Side-chain swaps in a nanobody against a RelE/ParE family toxin

Target, a type II toxin-antitoxin system RelE/ParE family toxin from Flavobacteriaceae: MSNYRISIEEDAKFDIAEGYDWYSKISEKVSDSFLVQIKKTIEYLEQDPFLFQLIYKNYRQVPVKKFPFVIIYKVETQSVKIYRVFPTKMDPSSKFKILRN

Starting nanobody, numbered sequentially along the chain: EVQLVESGGGVVQPGRSLRLSCAASGFTSPLDTTHWVRQAPGKGLEWIGNIQFIGRTNYNPSLKSLVTISRDDSTNTLYLQMNSLRAEDTAIYYCARTKDVLASNRNPEYFPYWGKGTLVTVSS

This is the structural model for those sequences.
């Protein structure tokens, strides 16, 4: 199928920025690598957003390579909406509570 | 394809402030980095700053205290706020887009997508 249009919710941008800022305390190279992997993961969803499993209602999650984060998204008609970016080890019930809205 | 249109230029007195806009139309990626660049008469391109897709801004250190970059994602519009303008700020101001996410991509000669520019003249 053709590419999906990507939209990124403000909460997701905030989540990514928090992760970026956290890693920048280690080094700029690590924080830049984090942002590169986020971008690569989102770009993969443009091509094939159905490859990853449903986790709650119509939300899906995809792991970010090299970093302990998952991207939470939904697929709509010809578009992918990025909702949140959570640490991989976040308790599932906490994720569902946040996504309930 | 992508079209970038700057606006808000004109003649302004020294010491005043001015806000420039850059409207993007066509198919744009939310992952792109957007930049402001200027070119004073007889000078080369000078990178002003950018805003990354996550909202983080980066500035040319020599201009950091004089400018603020912001955007409105709902209207796909980029802004440049300039304060305390001086005669040396007279230039054509451009917006540009790049596809990488790196804050370090600051060489305008390699930017692939440009607007037509808006002229700002600072004179008494």
């Amino acid at each position: 199928m053709s590419n999906y249009r990507i939209s990124i919710e403000e909460d997701a941008k905030f989540d990514i920025a928090e992760g970026y800022d956290w890693y920048s305390k280690i080094s700029e190279k690590v924080s830049d690598s984090f942002l590169v992997q986020i971008k690569k993961t989102i770009e993969y969803l443009e091509q094939d957003p159905f490859l990853f499993q449903l986790i709650y209602k119509n939300y899906r999650q995809v792991p970010v390579k090299k970093f302990p984060f998952v991207i939470i998204y939904k697929v709509e008609t010809q578009s992918v909406k990025i909702y949140r970016v959570f640490p991989t080890k976040m308790d599932p019930s906490s994720k569902f509570k946040i996504l309930r809205n | 394809e992508v079209q970038l249109v700057e606006s808000g230029g004109g003649v302004v007195q020294p010491g005043r402030s001015l806000r420039l806009s850059c409207a993007a139309s066509g198919f744009t990626s939310p992952l792109d980095t957007t930049h402001w660049v200027r070119q004073a008469p007889g000078k080369g391109l000078e990178w002003i700053g950018n805003i990354q897709f996550i909202g983080r801004t980066n500035y040319n250190p020599s201009l950091k205290s004089l400018v603020t970059i912001s955007r409105d994602d709902s209207t796909n519009t980029l802004y440049l706020q300039m304060n305390s303008l001086r005669a040396e700020d007279t230039a054509i101001y451009y917006c540009a887009r790049t596809k990488d996410v790196l804050a370090s991509n600051r060489n305008p000669e390699y930017f692939p997508y440009w607007g037509k520019g808006t002229l700002v003249t600072v004179s008494s």

All structures and changes in binding described here are computed predictions, not measurements.

(1) Variant p.Leu31Arg has far lower predicted affinity than the parent sequence, which is always the best design so far. The binder's Leu31, in CDR1, rests against target Lys39 and Ile42, whereas arginine yields no reliable model of the complex. A positive charge probably fits poorly beside a lysine and a hydrocarbon side chain.

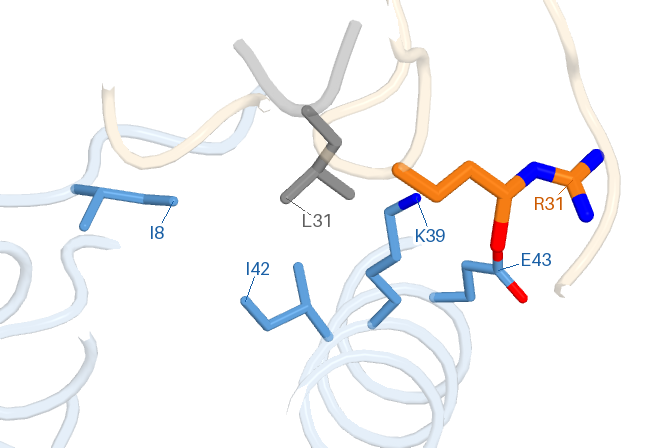
Swap p.Leu31Arg, with the old side chain in gray, the new one in orange, and target Ile8, Lys39, Ile42 and Glu43 in blue. Each close-up shows one of several predicted models, with close polar atoms joined by dashes; the text goes by what most predictions agree on, which may be fewer bonds.

(2) The p.Ile54Thr variant is predicted to bind much worse and is dropped. In CDR2, Ile54 nestles among the target's helical residues Ile16, Ala17, Tyr20 and Leu35. Threonine gives no convincing bound structure, plausibly because it offers less nonpolar surface and brings a hydroxyl into a hydrophobic patch.

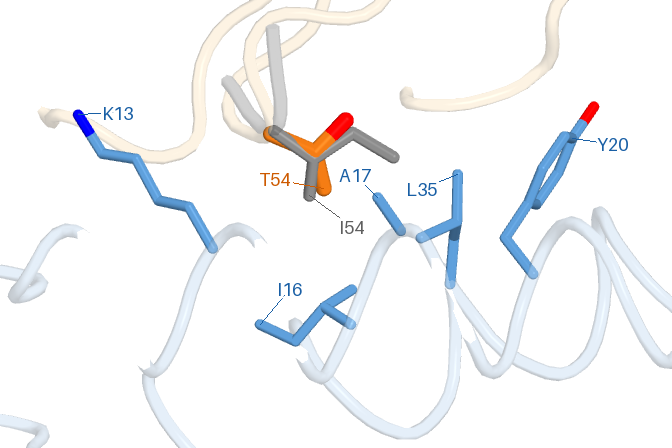
Swap p.Ile54Thr with target Ile16, Ala17, Tyr20 and Leu35.

(3) With p.Leu102Tyr in place, the binder appears to match the parent sequence in predicted affinity. Leu102 in CDR3 touches target Asp32, and tyrosine also reaches target Val36. The added contact brings no evident benefit, so leucine stays.

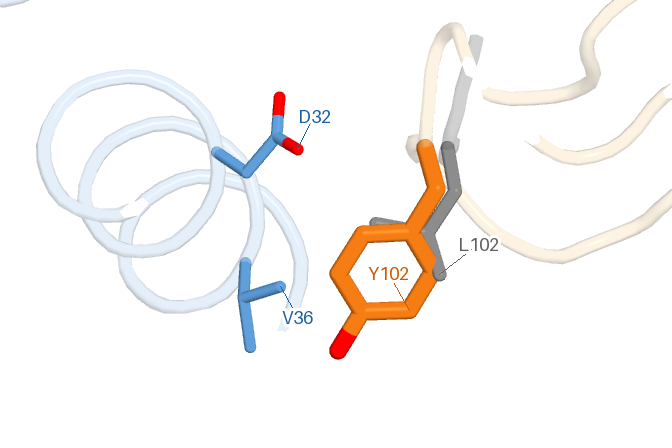
Swap p.Leu102Tyr with target Asp32 and Val36.

(4) Predicted binding with p.Pro30Leu and p.Val101Tyr worsens sharply. In the parent sequence, Pro30 of CDR1 meets target Ile6, while Val101 of CDR3 sits against Leu35, Val36 and Lys39 on a target helix. The variant cannot be placed reliably on the target, and either enlarged side chain could be responsible.

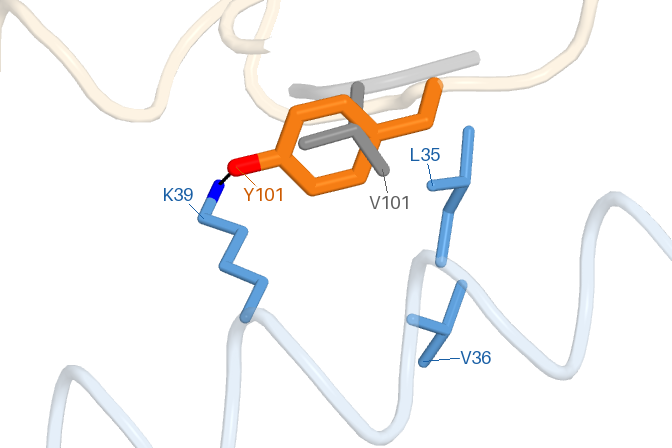
Swap p.Val101Tyr with target Leu35, Val36 and Lys39.

(5) The p.Phe53Tyr variant, modelled with the target, is seemingly a far weaker binder. Phe53 in CDR2 lies against target Ile8 and Leu35. Tyrosine adds only a hydroxyl, yet the binding orientation becomes uncertain, suggesting that this nonpolar site lacks either room or a hydrogen-bond partner for it.

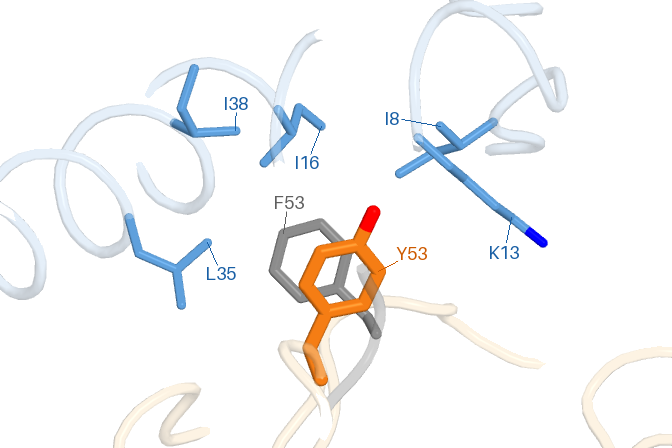
Swap p.Phe53Tyr with target Ile8, Ile16 and Leu35.

(6) Variant p.Val101Tyr has much lower predicted affinity than the parent sequence. Valine's contacts with target Leu35, Val36 and Lys39 give way to an ill-defined complex, probably because the ring is too bulky to sit against the helix. This swap could account for variant 4 by itself, leaving the effect of p.Pro30Leu unknown.

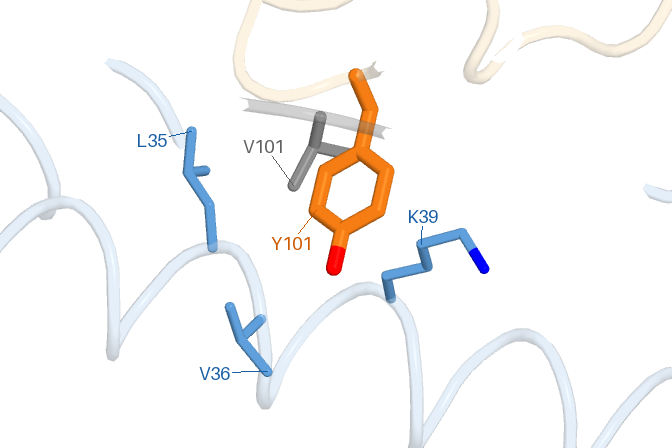
Swap p.Val101Tyr beside target Leu35, Val36 and Lys39.

(7) The variant combining p.Pro30Tyr and p.Phe53Gln is predicted to bind far worse and is discarded. It replaces both the proline beside target Ile6 and the ring against target Ile8 and Leu35, and no dependable complex emerges. A polar amide at binder position 53 is a plausible cause, given variant 5, but the two effects cannot be separated.

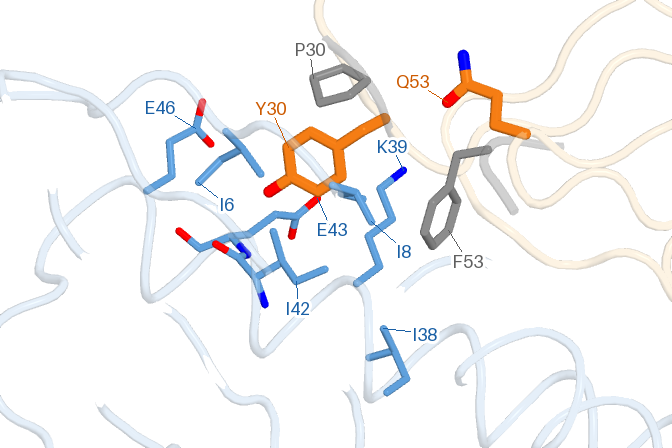
Swaps p.Pro30Tyr and p.Phe53Gln with target Ile6, Ile8, Ile38 and Ile42.

(8) With p.Pro30Phe and p.Val101Trp in place, the binder is expected to fall far short of the parent sequence. Large aromatics replace the compact residues facing target Ile6 and the helix around target Leu35, leaving the bound arrangement unresolved. Tryptophan may crowd that helix, although phenylalanine could also contribute.

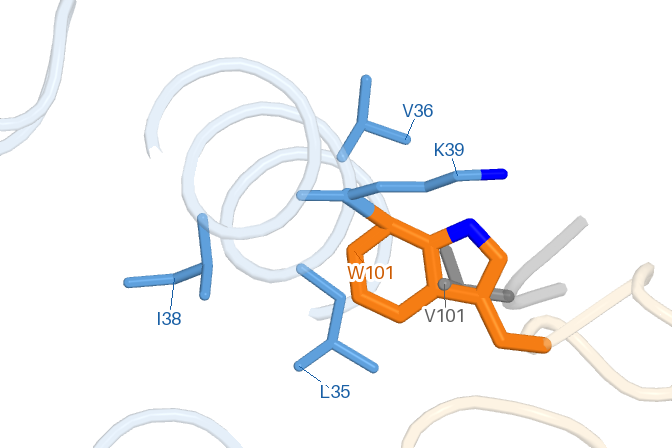
Swap p.Val101Trp with target Leu35, Val36, Ile38 and Lys39.

(9) Predicted binding with p.Leu31Phe improves greatly. Phenylalanine keeps leucine's contacts with target Lys39 and Ile42 and extends to Ile8, apparently filling the nonpolar site more completely. Elsewhere, binder Gln52 and Ser104 gain hydrogen bonds to target Tyr20 and Asp32, respectively, and binder Arg106 forms a salt bridge with target Glu28. The whole nanobody may therefore seat better. This variant becomes the parent sequence.

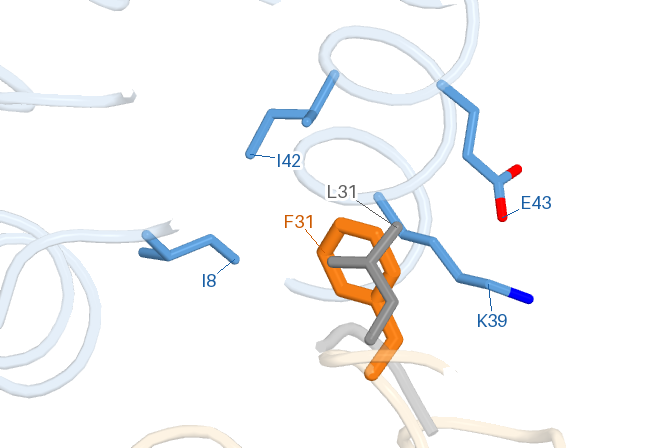
Swap p.Leu31Phe with target Ile8, Lys39, Ile42 and Glu43.

(10) Variant p.Phe31Gln has far lower computed affinity than the new parent sequence. It removes the ring that spans target Ile8, Lys39 and Ile42, and no trustworthy complex results. A flexible, polar amide is presumably a poor cover for the two isoleucines.

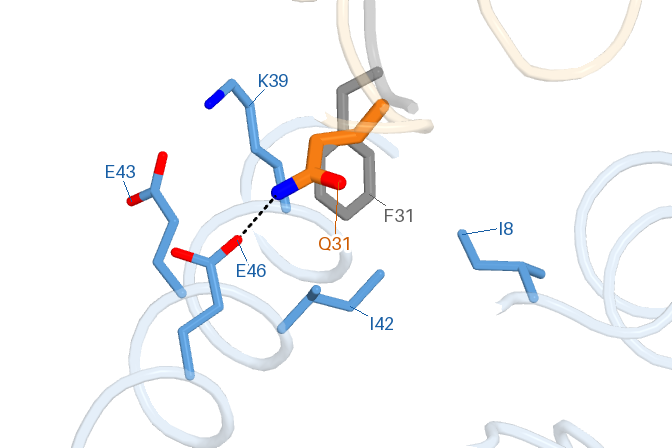
Swap p.Phe31Gln with target Ile8, Lys39, Ile42 and Glu43.

(11) The p.Phe31Lys variant is set aside, with much weaker predicted binding. Phenylalanine's fit against target Ile8, Lys39 and Ile42 again gives way to an uncertain placement. Like arginine, lysine would bring a positive charge near target Lys39, probably adding repulsion to the loss of packing.

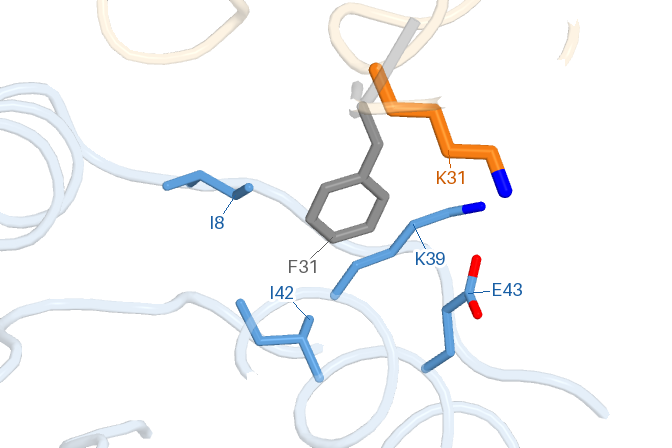
Swap p.Phe31Lys, overlaid on the earlier design's pose, with target Ile8, Lys39, Ile42 and Glu43.

(12) With p.Val101Ile in place, the binder is predicted to underperform the parent sequence by a wide margin. Isoleucine still touches target Lys39 but loses valine's contacts with Leu35 and Val36. Binder Phe53 also parts from target Leu35, binder Gln52 loses its hydrogen bond to target Tyr20, and binder Lys99 loses a backbone hydrogen bond to target Lys39. One extra carbon seems enough to unsettle the wider interface.

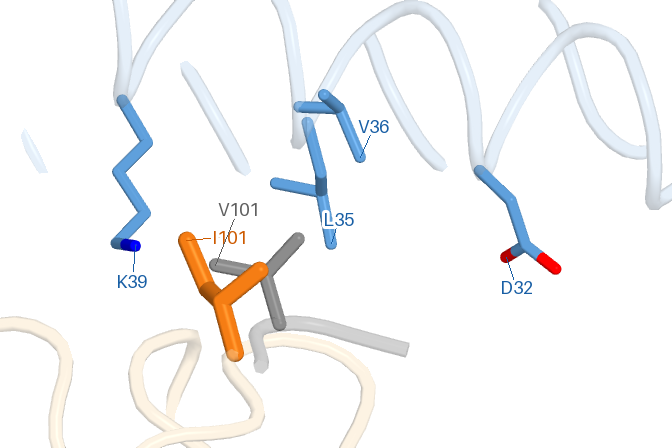
Swap p.Val101Ile with target Asp32, Leu35, Val36 and Lys39.

(13) Modelled binding with p.Ile54Leu and p.Val101Thr worsens greatly, and no clear bound geometry is found. Leucine shifts the branch point of the side chain facing target Ile16, Ala17, Tyr20 and Leu35. Threonine keeps valine's shape but would put a hydroxyl near target Leu35 and Val36. The cost could come from shape, polarity or both.

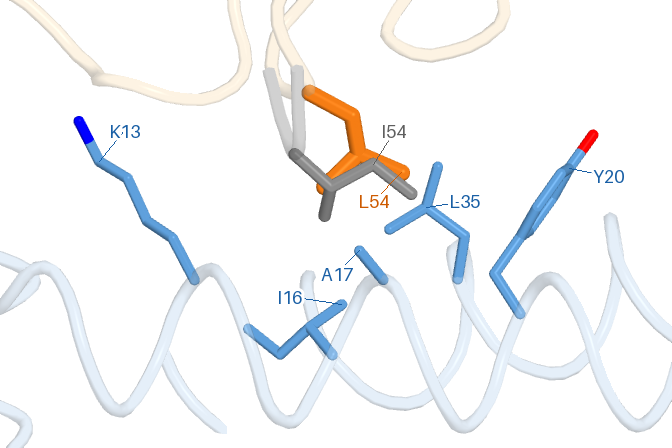
Swap p.Ile54Leu with target Ile16, Ala17, Tyr20 and Leu35.

(14) The variant carrying p.Leu102Gly and p.Arg106Lys, modelled in complex with the target, is seemingly a stronger binder. Glycine only grazes target Asp32, where leucine rests against it, and lysine gives up arginine's salt bridge to target Glu28 without finding a lasting partner. These reduced contacts do not explain the gain, and neither CDR3 swap can be credited alone. Both enter the parent sequence.

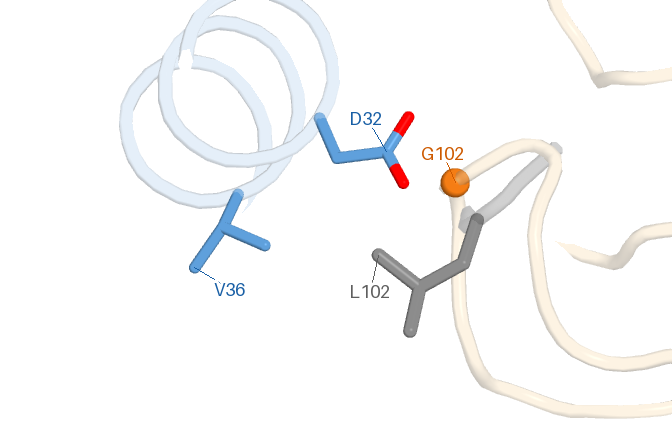
Swap p.Leu102Gly with target Asp32 and Val36.

(15) Variant p.Phe31Asn has much lower predicted affinity than the parent sequence. Asparagine is probably too short and too polar to replace the ring against target Ile8, Lys39 and Ile42. As with the other polar residues at this position, the complex is poorly defined.

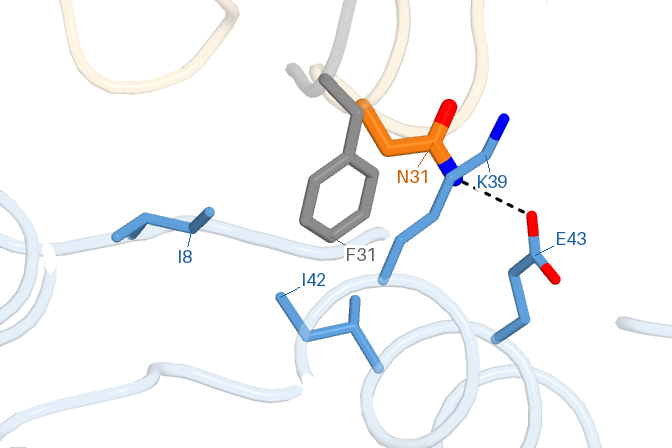
Swap p.Phe31Asn with target Ile8, Lys39, Ile42 and Glu43.

(16) The p.Val101Pro variant is predicted to bind better and is kept as the parent sequence. Proline preserves valine's contacts with target Leu35, Val36 and Lys39, while binder Ser104 gains a backbone hydrogen bond to target Asp32. The compact, nonpolar ring appears to fit the limited space, and its restricted backbone may hold CDR3 in a favorable shape.

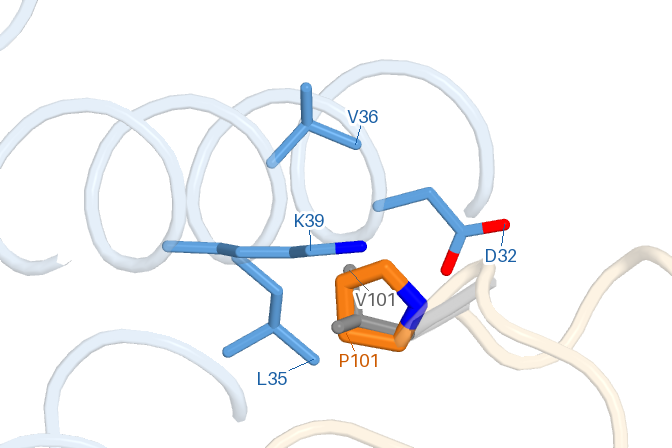
Swap p.Val101Pro with target Asp32, Leu35, Val36 and Lys39.

(17) With p.Arg56Asn in place, the binder is expected to bind less well than the parent sequence. Arg56 in CDR2 lies along target Tyr20 and forms a salt bridge with Asp21, whereas asparagine makes only a hydrogen bond to Asp21. Both reach and charge seem useful here, and arginine stays.

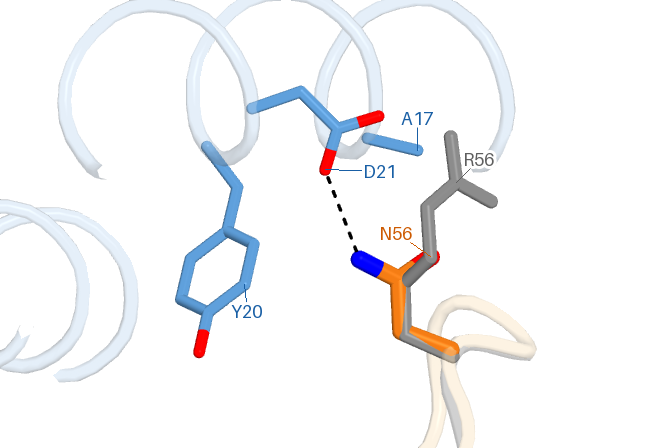
Swap p.Arg56Asn with target Ala17, Tyr20 and Asp21.

The best design overall is variant 16, which carries p.Leu31Phe, p.Val101Pro, p.Leu102Gly and p.Arg106Lys. Its interface is modelled with confidence, and it is predicted to bind far better than the starting nanobody.

Final sequence: EVQLVESGGGVVQPGRSLRLSCAASGFTSPFDTTHWVRQAPGKGLEWIGNIQFIGRTNYNPSLKSLVTISRDDSTNTLYLQMNSLRAEDTAIYYCARTKDPGASNKNPEYFPYWGKGTLVTVSS

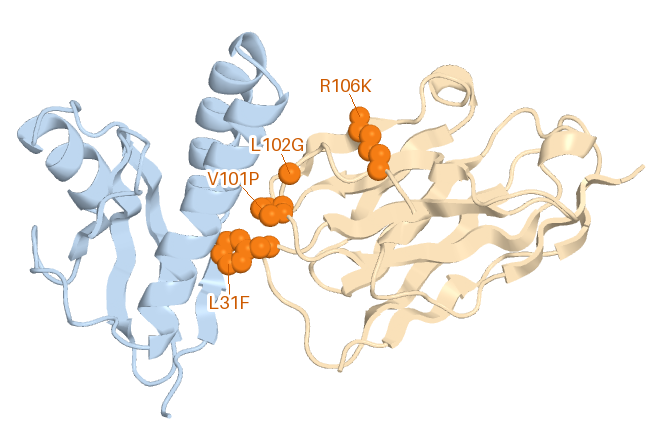
The final complex, with the target in pale blue, the binder in pale orange and the side chains that differ from the start as orange spheres.

Against this target, the predictions favor a closely fitted nonpolar core at binder positions 31, 53, 54 and 101. Phenylalanine is preferred to leucine at 31, where in the final complex it covers target Ile8, Lys39, Ile42 and Glu43. Binder Phe53 and Ile54 suit the hydrophobic surface around target Ile16 and Leu35. Position 101 calls for a compact, nonpolar residue, with proline ahead of valine, at least alongside binder Gly102 and Lys106.

Around this core, the favored design keeps binder Arg56 paired with target Asp21, along with hydrogen bonds from binder Gln52 to target Tyr20, from binder Lys99 to target Lys39, and from binder Ala103 and Ser104 to target Asp32. Position 102 appears tolerant, and the salt bridge from position 106 seems dispensable. Binder Pro30 is retained, but is never varied alone. The predictions argue against polar or charged residues at 31, hydroxyl groups at 53 or 54, a short neutral side chain at 56, and side chains larger than valine at 101.